# Substitutions in a nanobody against a Riemerella anatipestifer protein

A lysine projects from a strand of the target, the T9SS type A sorting domain-containing protein of Riemerella anatipestifer, and the starting nanobody surrounds it with polar and aromatic side chains. All structures and outcomes here are computed predictions, not measurements.

Target sequence: MDDIVVTETTMSVSNINAKKINLVKNTVVDTQLLFGADADIKIYNVNGQLVKSAKVNNGEALNLSSLPKGVYIVSGEVNGEKVSQKIIKK

Starting nanobody: QVQLQESGGGLVQAGGSLRLSCAASGSISEDYFLGWYRQAPGKQRELVAVIYRGDPYYADSVKGRFTISRDNAKNTVYLQMDSLRPEDTAVYYCNADYTGGERVEYWGQGTQVTVSS

Backbone model:
Amino acid sequence: MDDIVVTETTMSVSNINAKKINLVKNTVVDTQLLFGADADIKIYNVNGQLVKSAKVNNGEALNLSSLPKGVYIVSGEVNGEKVSQKIIKK
Amino acid sequence: QVQLQESGGGLVQAGGSLRLSCAASGSISEDYFLGWYRQAPGKQRELVAVIYRGDPYYADSVKGRFTISRDNAKNTVYLQMDSLRPEDTAVYYCNADYTGGERVEYWGQGTQVTVSS
């Protein structure tokens, strides 16, 4: 199997070429962050400080109205893989 | 597939300025987060600045000193770094990150910035 593969490519490239599961559904958030997966999530501000933690289910919404405007990073684990997604809170 | 290449790093005295450039090999839509992270030795990679649909966002440690901008015609994002301090010493990485629908993320190889006192 390590023909070309290991070659450089197989494990990492398959992740790049494969459709990735989004942890959150909406990049721009007014008040509610929508989840597309079950996860224990953490939300960090631009300085890397934890501002929220929650256990969420696919289809669940999390209210972020208390968070100031800005960029946030939503982290969790989906299907055994760590996922970090940026969002904009308005 | 898009490739990102940083340039503009180097050695500079405290108080000086550098401009980092990140050239993309192809067009990147406004719906990507385009930005810069940095990693100092022994530290975790941290966000420095990001631009999304024309709006810039900055870490507090660089706010007022660094400016991110984008030239769509050149497929290039810039980080103007002014009033540099020794604590800004790090490898700076360009990042393009699309999170709407299907996730796509690209990273550059990094460019070293060293600020001497």

Numbering runs sequentially along each chain, not by an antibody scheme. That lysine is the target's Lys86. Each round tests a substitution in the binder against the reference, the best design so far.

## Round 1: Tyr52Leu

Q: If we make Tyr52Leu in CDR2, do we lose predicted affinity?

A: Yes, it falls steeply. Tyr52 lies against the target's Thr27, Val28 and Ile88. Leucine keeps only Ile88, and the binder shifts. It is hydrophobic, but probably too short to span this patch.

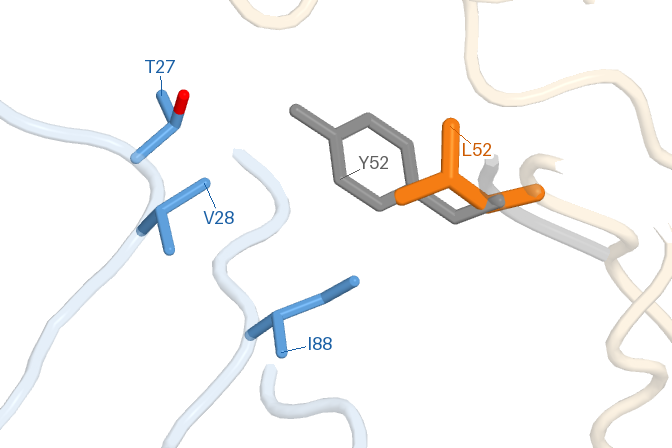
Tyr52Leu beside Thr27, Val28 and Ile88, with the old side chain gray, the new one orange and target residues blue. Here and below, any dashes link polar atoms that lie close in one sampled model; the text goes by what most predictions agree on, which may be fewer bonds.

## Round 2: Gly100Leu

Q: Should Gly100Leu in CDR3 be avoided?

A: Yes, predicted binding drops. Gly100 grazes the target's Thr27, while leucine only brushes Thr27 and Asn22, and the binder moves. The added bulk finds no real packing and may restrict a loop that benefits from glycine's flexibility.

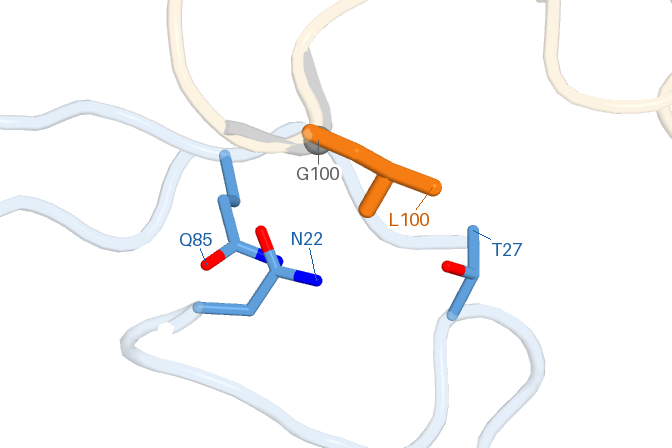
Gly100Leu near the target's Asn22, Thr27 and Gln85, with the old binder overlaid on the new pose.

## Round 3: Gly101Val

Q: Does Gly101Val in CDR3 hurt predicted binding?

A: No, it helps, and this variant becomes the reference. Valine keeps glycine's backbone hydrogen bond to the target's Asn22. The gains lie elsewhere: the binder's Gly100 backbone bonds to Asn22, its Thr99 bonds to Gln85, and its Leu47 meets Ile73. Valine's branched side chain may steady the loop in a useful shape.

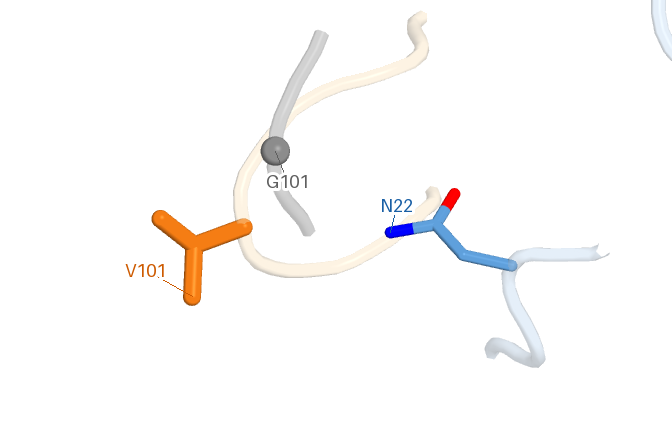
Gly101Val beside the target's Asn22, with the old binder overlaid on the new pose.

## Round 4: Tyr57Phe

Q: Is Tyr57Phe in CDR2 predicted to be affinity-enhancing, affinity-reducing or neutral?

A: Affinity-reducing. Phenylalanine retains tyrosine's packing on the target's Gly70, Val71 and Ile88 and adds Lys69, while the binder's Leu47 leaves Ile73. These contacts do not clearly explain the loss, since the missing hydroxyl has no evident bonding partner.

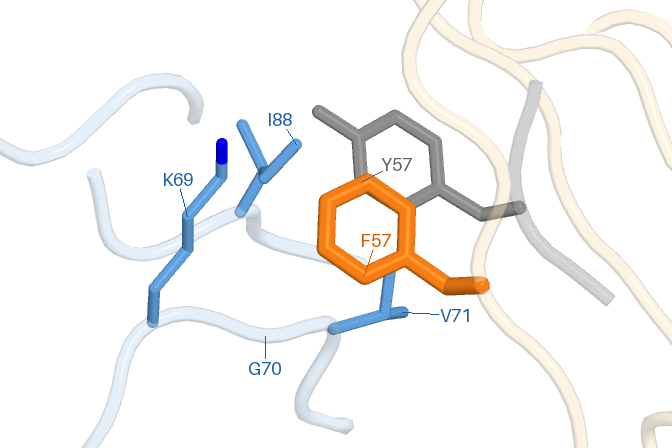
Tyr57Phe beside the target's Lys69, Gly70, Val71 and Ile88.

## Round 5: Asp97Lys

Q: If we make Asp97Lys in CDR3, does predicted affinity suffer?

A: Yes, severely. Asp97 forms a salt bridge with the target's Lys86, whereas the lysine variant cannot be placed on the target reliably. Reversing the charge probably turns attraction into repulsion.

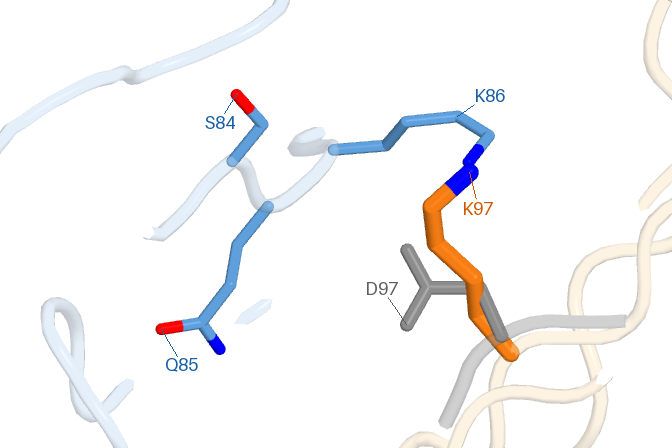
Asp97Lys overlaid on the earlier pose, near the target's Ser84, Gln85 and Lys86.

## Round 6: Tyr57Arg

Q: Should Tyr57Arg be avoided?

A: Yes, modelled binding drops sharply. Arginine keeps the target's Val71 but loses Gly70 and Ile88. The binder shifts, its Tyr52 leaving Thr27, its Leu47 leaving Ile73 and its Thr99 losing the bond to Gln85. A flexible, charged chain seems a poor replacement for a ring on this nonpolar surface.

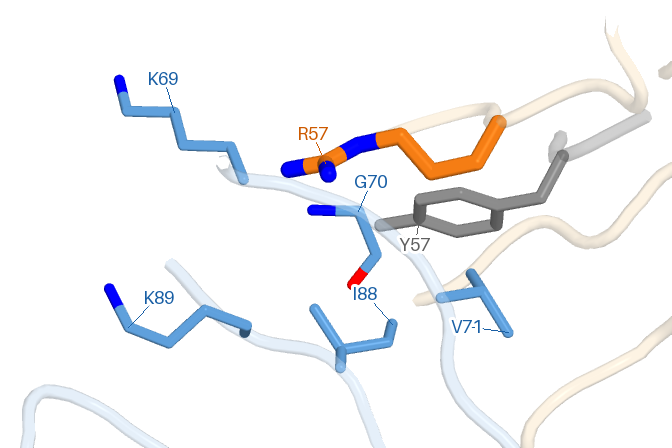
Tyr57Arg near the target's Lys69, Gly70, Val71, Ile88 and Lys89.

## Round 7: Arg103Asp

Q: Does Arg103Asp in CDR3 hurt the binder's predicted binding?

A: Yes, badly. Arg103 hydrogen-bonds to the backbone of the target's Ser84 and rests on Gln85. Aspartate gives up both and lies against Lys19. As the binder shifts, its Phe33 trades Ile87 for Val28 and its Tyr52 loses Thr27. A negative charge near the target's lysines apparently cannot make up for the lost reach.

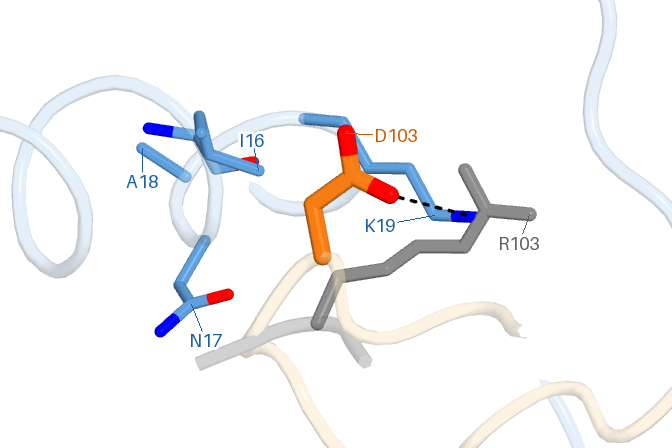
Arg103Asp near the target's Ile16, Asn17, Ala18 and Lys19, with the old binder overlaid on the new pose.

## Round 8: Tyr52Thr

Q: Is the predicted effect of Tyr52Thr affinity-enhancing, affinity-reducing or neutral?

A: Affinity-reducing. Like leucine, threonine holds the target's Ile88 but loses Thr27 and Val28. The binder's Thr99 now packs against Thr27, perhaps compensating in part. Both replacements suggest that this position needs the ring's breadth.

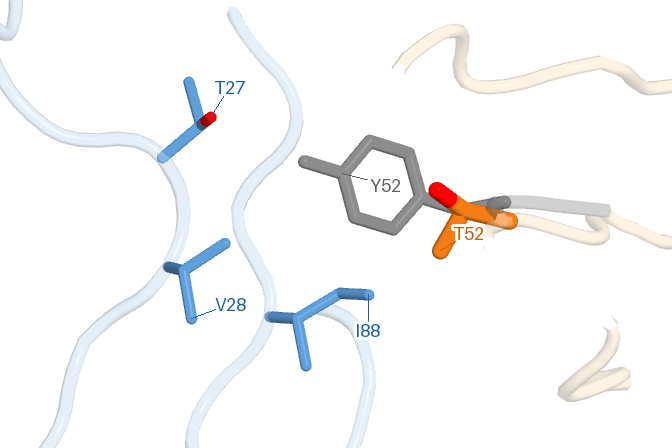
Tyr52Thr beside the target's Thr27, Val28 and Ile88.

## Round 9: Tyr57Leu

Q: If we make Tyr57Leu, do we lose predicted affinity?

A: Yes, a great deal. Tyrosine covers the target's Gly70, Val71 and Ile88, but with leucine the modelled arrangement becomes uncertain. Hydrophobicity alone seems insufficient here, and a flat ring probably fits better.

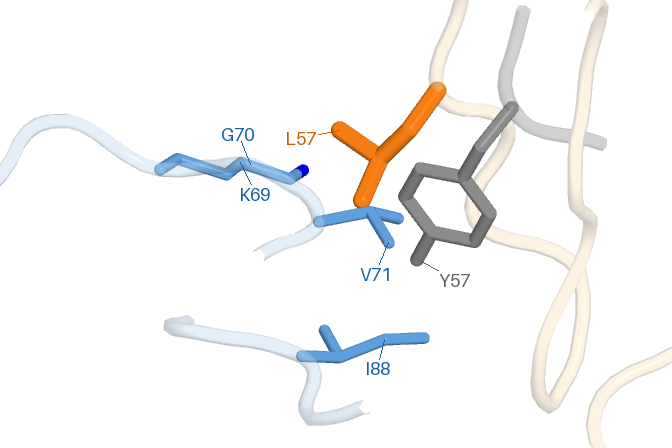
Tyr57Leu with the target's Lys69, Gly70, Val71 and Ile88.

## Round 10: Asn95Ile

Q: Should Asn95Ile in CDR3 be avoided?

A: Yes, predicted binding is far weaker. Asn95 hydrogen-bonds to the target's Lys86, and the isoleucine variant yields no dependable binding geometry. Isoleucine's side chain cannot accept that bond and would put hydrocarbon beside a charge.

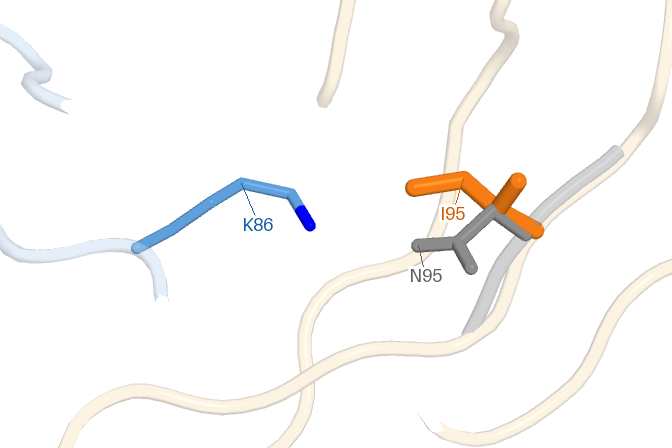
Asn95Ile overlaid on the earlier pose, beside the target's Lys86.

## Round 11: Thr99Ser

Q: Does Thr99Ser in CDR3 hurt predicted binding?

A: No, it is essentially unchanged, and the reference stays. Serine keeps a hydroxyl and the hydrogen bond to the target's Gln85, so threonine's methyl group seems dispensable. The binder's Leu47 again leaves Ile73, suggesting that this contact matters little.

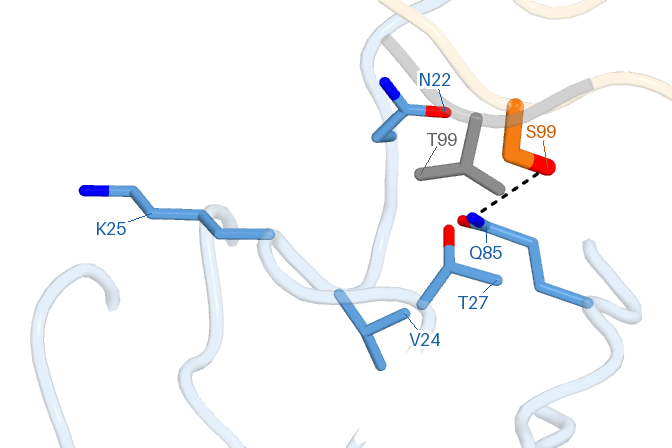
Thr99Ser near the target's Asn22, Val24, Lys25, Thr27 and Gln85.

## Round 12: Arg103Asn

Q: Should we expect Arg103Asn to enhance affinity, reduce it or be neutral?

A: To reduce it greatly. Asparagine loses the bond to the target's Ser84 and only skims Gln85 and the stretch from Ala18 to Asn22. The binder shifts, and its Thr99 loses the bond to Gln85. Asparagine is uncharged, so length looks like the problem it shares with aspartate.

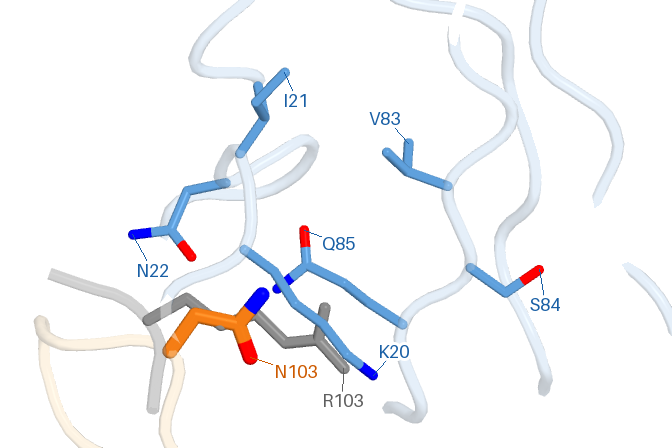
Arg103Asn near the target's Lys20, Asn22, Ser84 and Gln85.

## Round 13: Arg103Ser

Q: If we make Arg103Ser, does predicted affinity fall?

A: Yes, steeply. Serine abandons the target's Ser84 and Gln85 for Lys19. The binder moves much as it does with aspartate, its Phe33 leaving Ile87 and its Tyr52 leaving Thr27. A short side chain here seems to unsettle the wider interface.

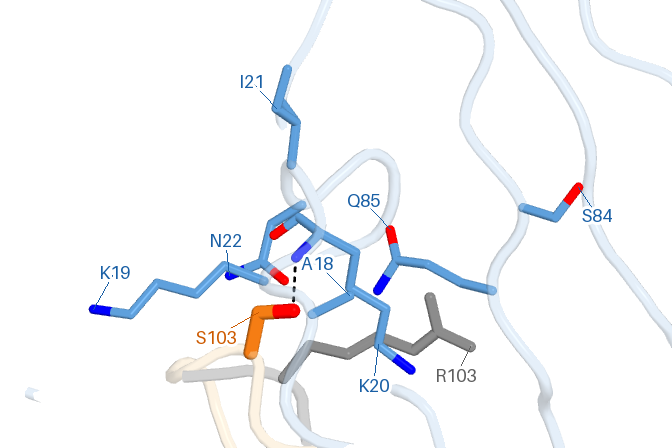
Arg103Ser near the target's Lys19, Lys20, Ser84 and Gln85.

## Round 14: Thr99Asn

Q: Should Thr99Asn be avoided?

A: No, it boosts predicted binding and joins Gly101Val in the reference. Asparagine keeps the hydrogen bond to the target's Gln85 and adds bonds to Thr27 and the Lys86 backbone. Its amide has separate donor and acceptor groups, which probably bridge these residues better than the hydroxyl of threonine or serine.

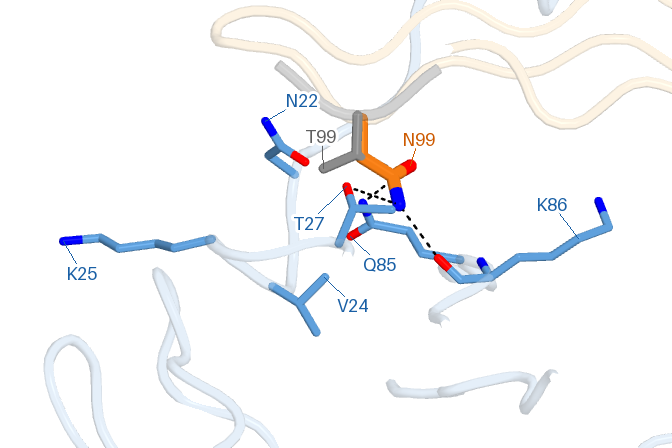
Thr99Asn among the target's Asn22, Thr27, Gln85 and Lys86.

## Round 15: Tyr57Lys

Q: Does Tyr57Lys hurt modelled binding?

A: Yes, heavily. Lysine loses the target's Gly70 and Ile88 and only grazes Val71. The binder shifts, separating its Phe33 from Ile87 and its Tyr52 from Thr27, and breaking the bond from its Asn99 to Gln85. As with arginine, a charged chain seems unable to cover this patch.

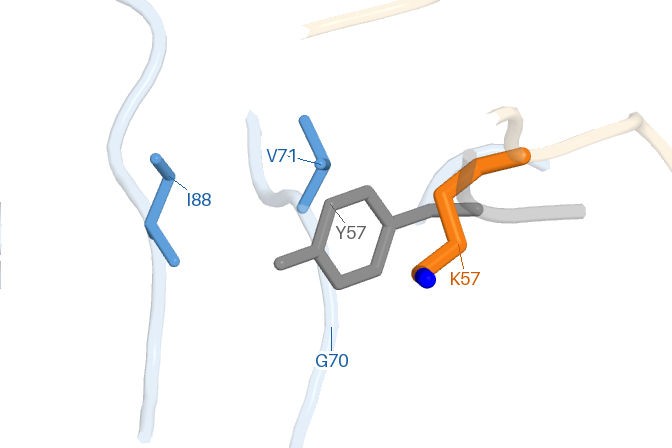
Tyr57Lys near the target's Gly70, Val71 and Ile88.

## Round 16: Tyr58Gly

Q: Is Tyr58Gly in CDR2 predicted to be affinity-enhancing, affinity-reducing or neutral?

A: Neutral, so the reference stays. Tyrosine and glycine both make only glancing contact with the target's Val46, and the binder's Val50 leaves Lys86 at no apparent cost. Unlike its neighbor at 57, this ring seems to add little to the interface.

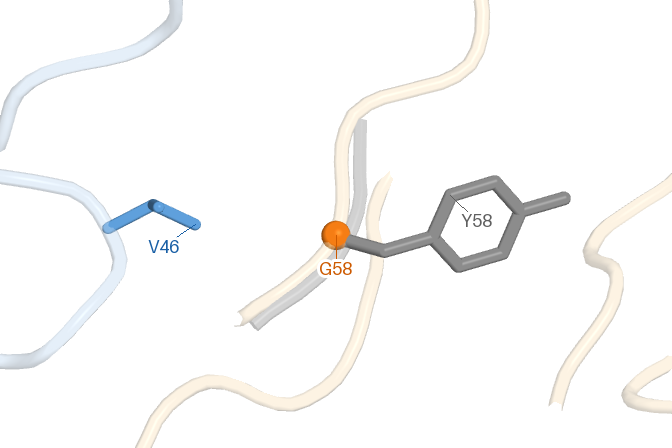
Tyr58Gly near the target's Val46.

## Round 17: Phe33Asn

Q: If we make Phe33Asn in CDR1, do we lose predicted affinity?

A: Yes, it falls sharply. Phe33 sits against the target's Thr27, Lys86, Ile87 and Ile88. Asparagine gains a hydrogen bond to Lys86 and keeps Ile88, but loses Thr27 and Ile87. The binder shifts, and its Tyr37 and Val50 stop packing against Lys86. The new bond apparently cannot replace the ring's broad nonpolar contact.

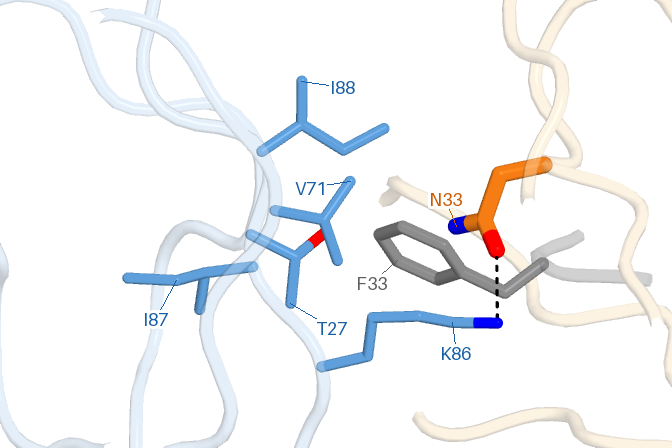
Phe33Asn near the target's Thr27, Val71, Lys86, Ile87 and Ile88.

## Round 18: Arg103Tyr

Q: Should Arg103Tyr be avoided?

A: No, it improves predicted binding and becomes the reference. Tyrosine preserves arginine's bond to the target's Ser84 backbone and its contact with Gln85. It adds packing against Asn22 and Val83, plus a backbone-to-backbone hydrogen bond with Lys20. Set beside aspartate, asparagine and serine, this suggests that reach and surface area matter more than positive charge.

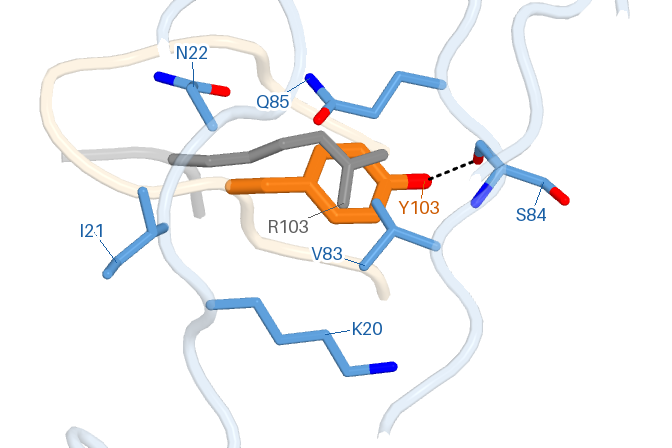
Arg103Tyr among the target's Lys20, Asn22, Val83, Ser84 and Gln85.

## The resulting design

The best design carries Thr99Asn, Gly101Val and Arg103Tyr, all in CDR3. It is predicted to bind far better than the starting nanobody, and its interface is modelled with confidence.

Final nanobody: QVQLQESGGGLVQAGGSLRLSCAASGSISEDYFLGWYRQAPGKQRELVAVIYRGDPYYADSVKGRFTISRDNAKNTVYLQMDSLRPEDTAVYYCNADYNGVEYVEYWGQGTQVTVSS

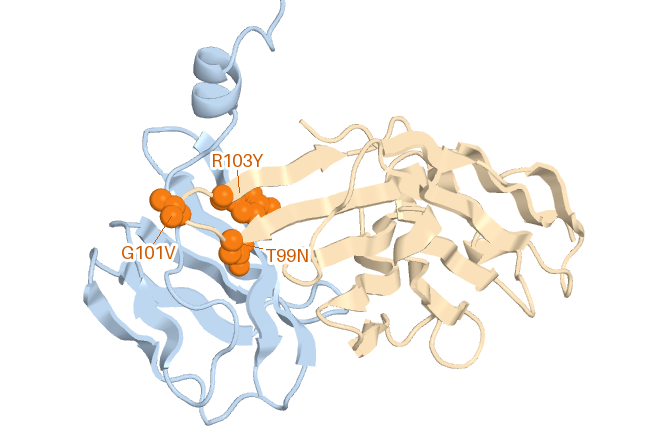
The whole final complex, with the target pale blue, the binder pale orange and side chains that differ from the start as orange spheres.

## What this target wants from a binder

The predictions favor polar partners for the target's Lys86: a negative charge at binder position 97 and a hydrogen-bond acceptor at 95. The binder's Tyr37 also bonds to this lysine, and its Asp60 to the target's Asn47, though neither is varied here.

Around the target's Ile88, they favor aromatic rings from the binder: Phe33, Tyr52 and Tyr57, where even phenylalanine falls short. Along CDR3, they favor an amide at 99, glycine at 100, valine at 101 and, at 103, a large side chain that bonds to the target's Ser84 backbone, with tyrosine the best tried. Binder position 58 tolerates losing its ring.

The predictions weigh against a positive charge at 97 or 57, a nonpolar residue at 95, bulk at 100, short side chains at 103, and non-aromatic replacements at 33, 52 or 57.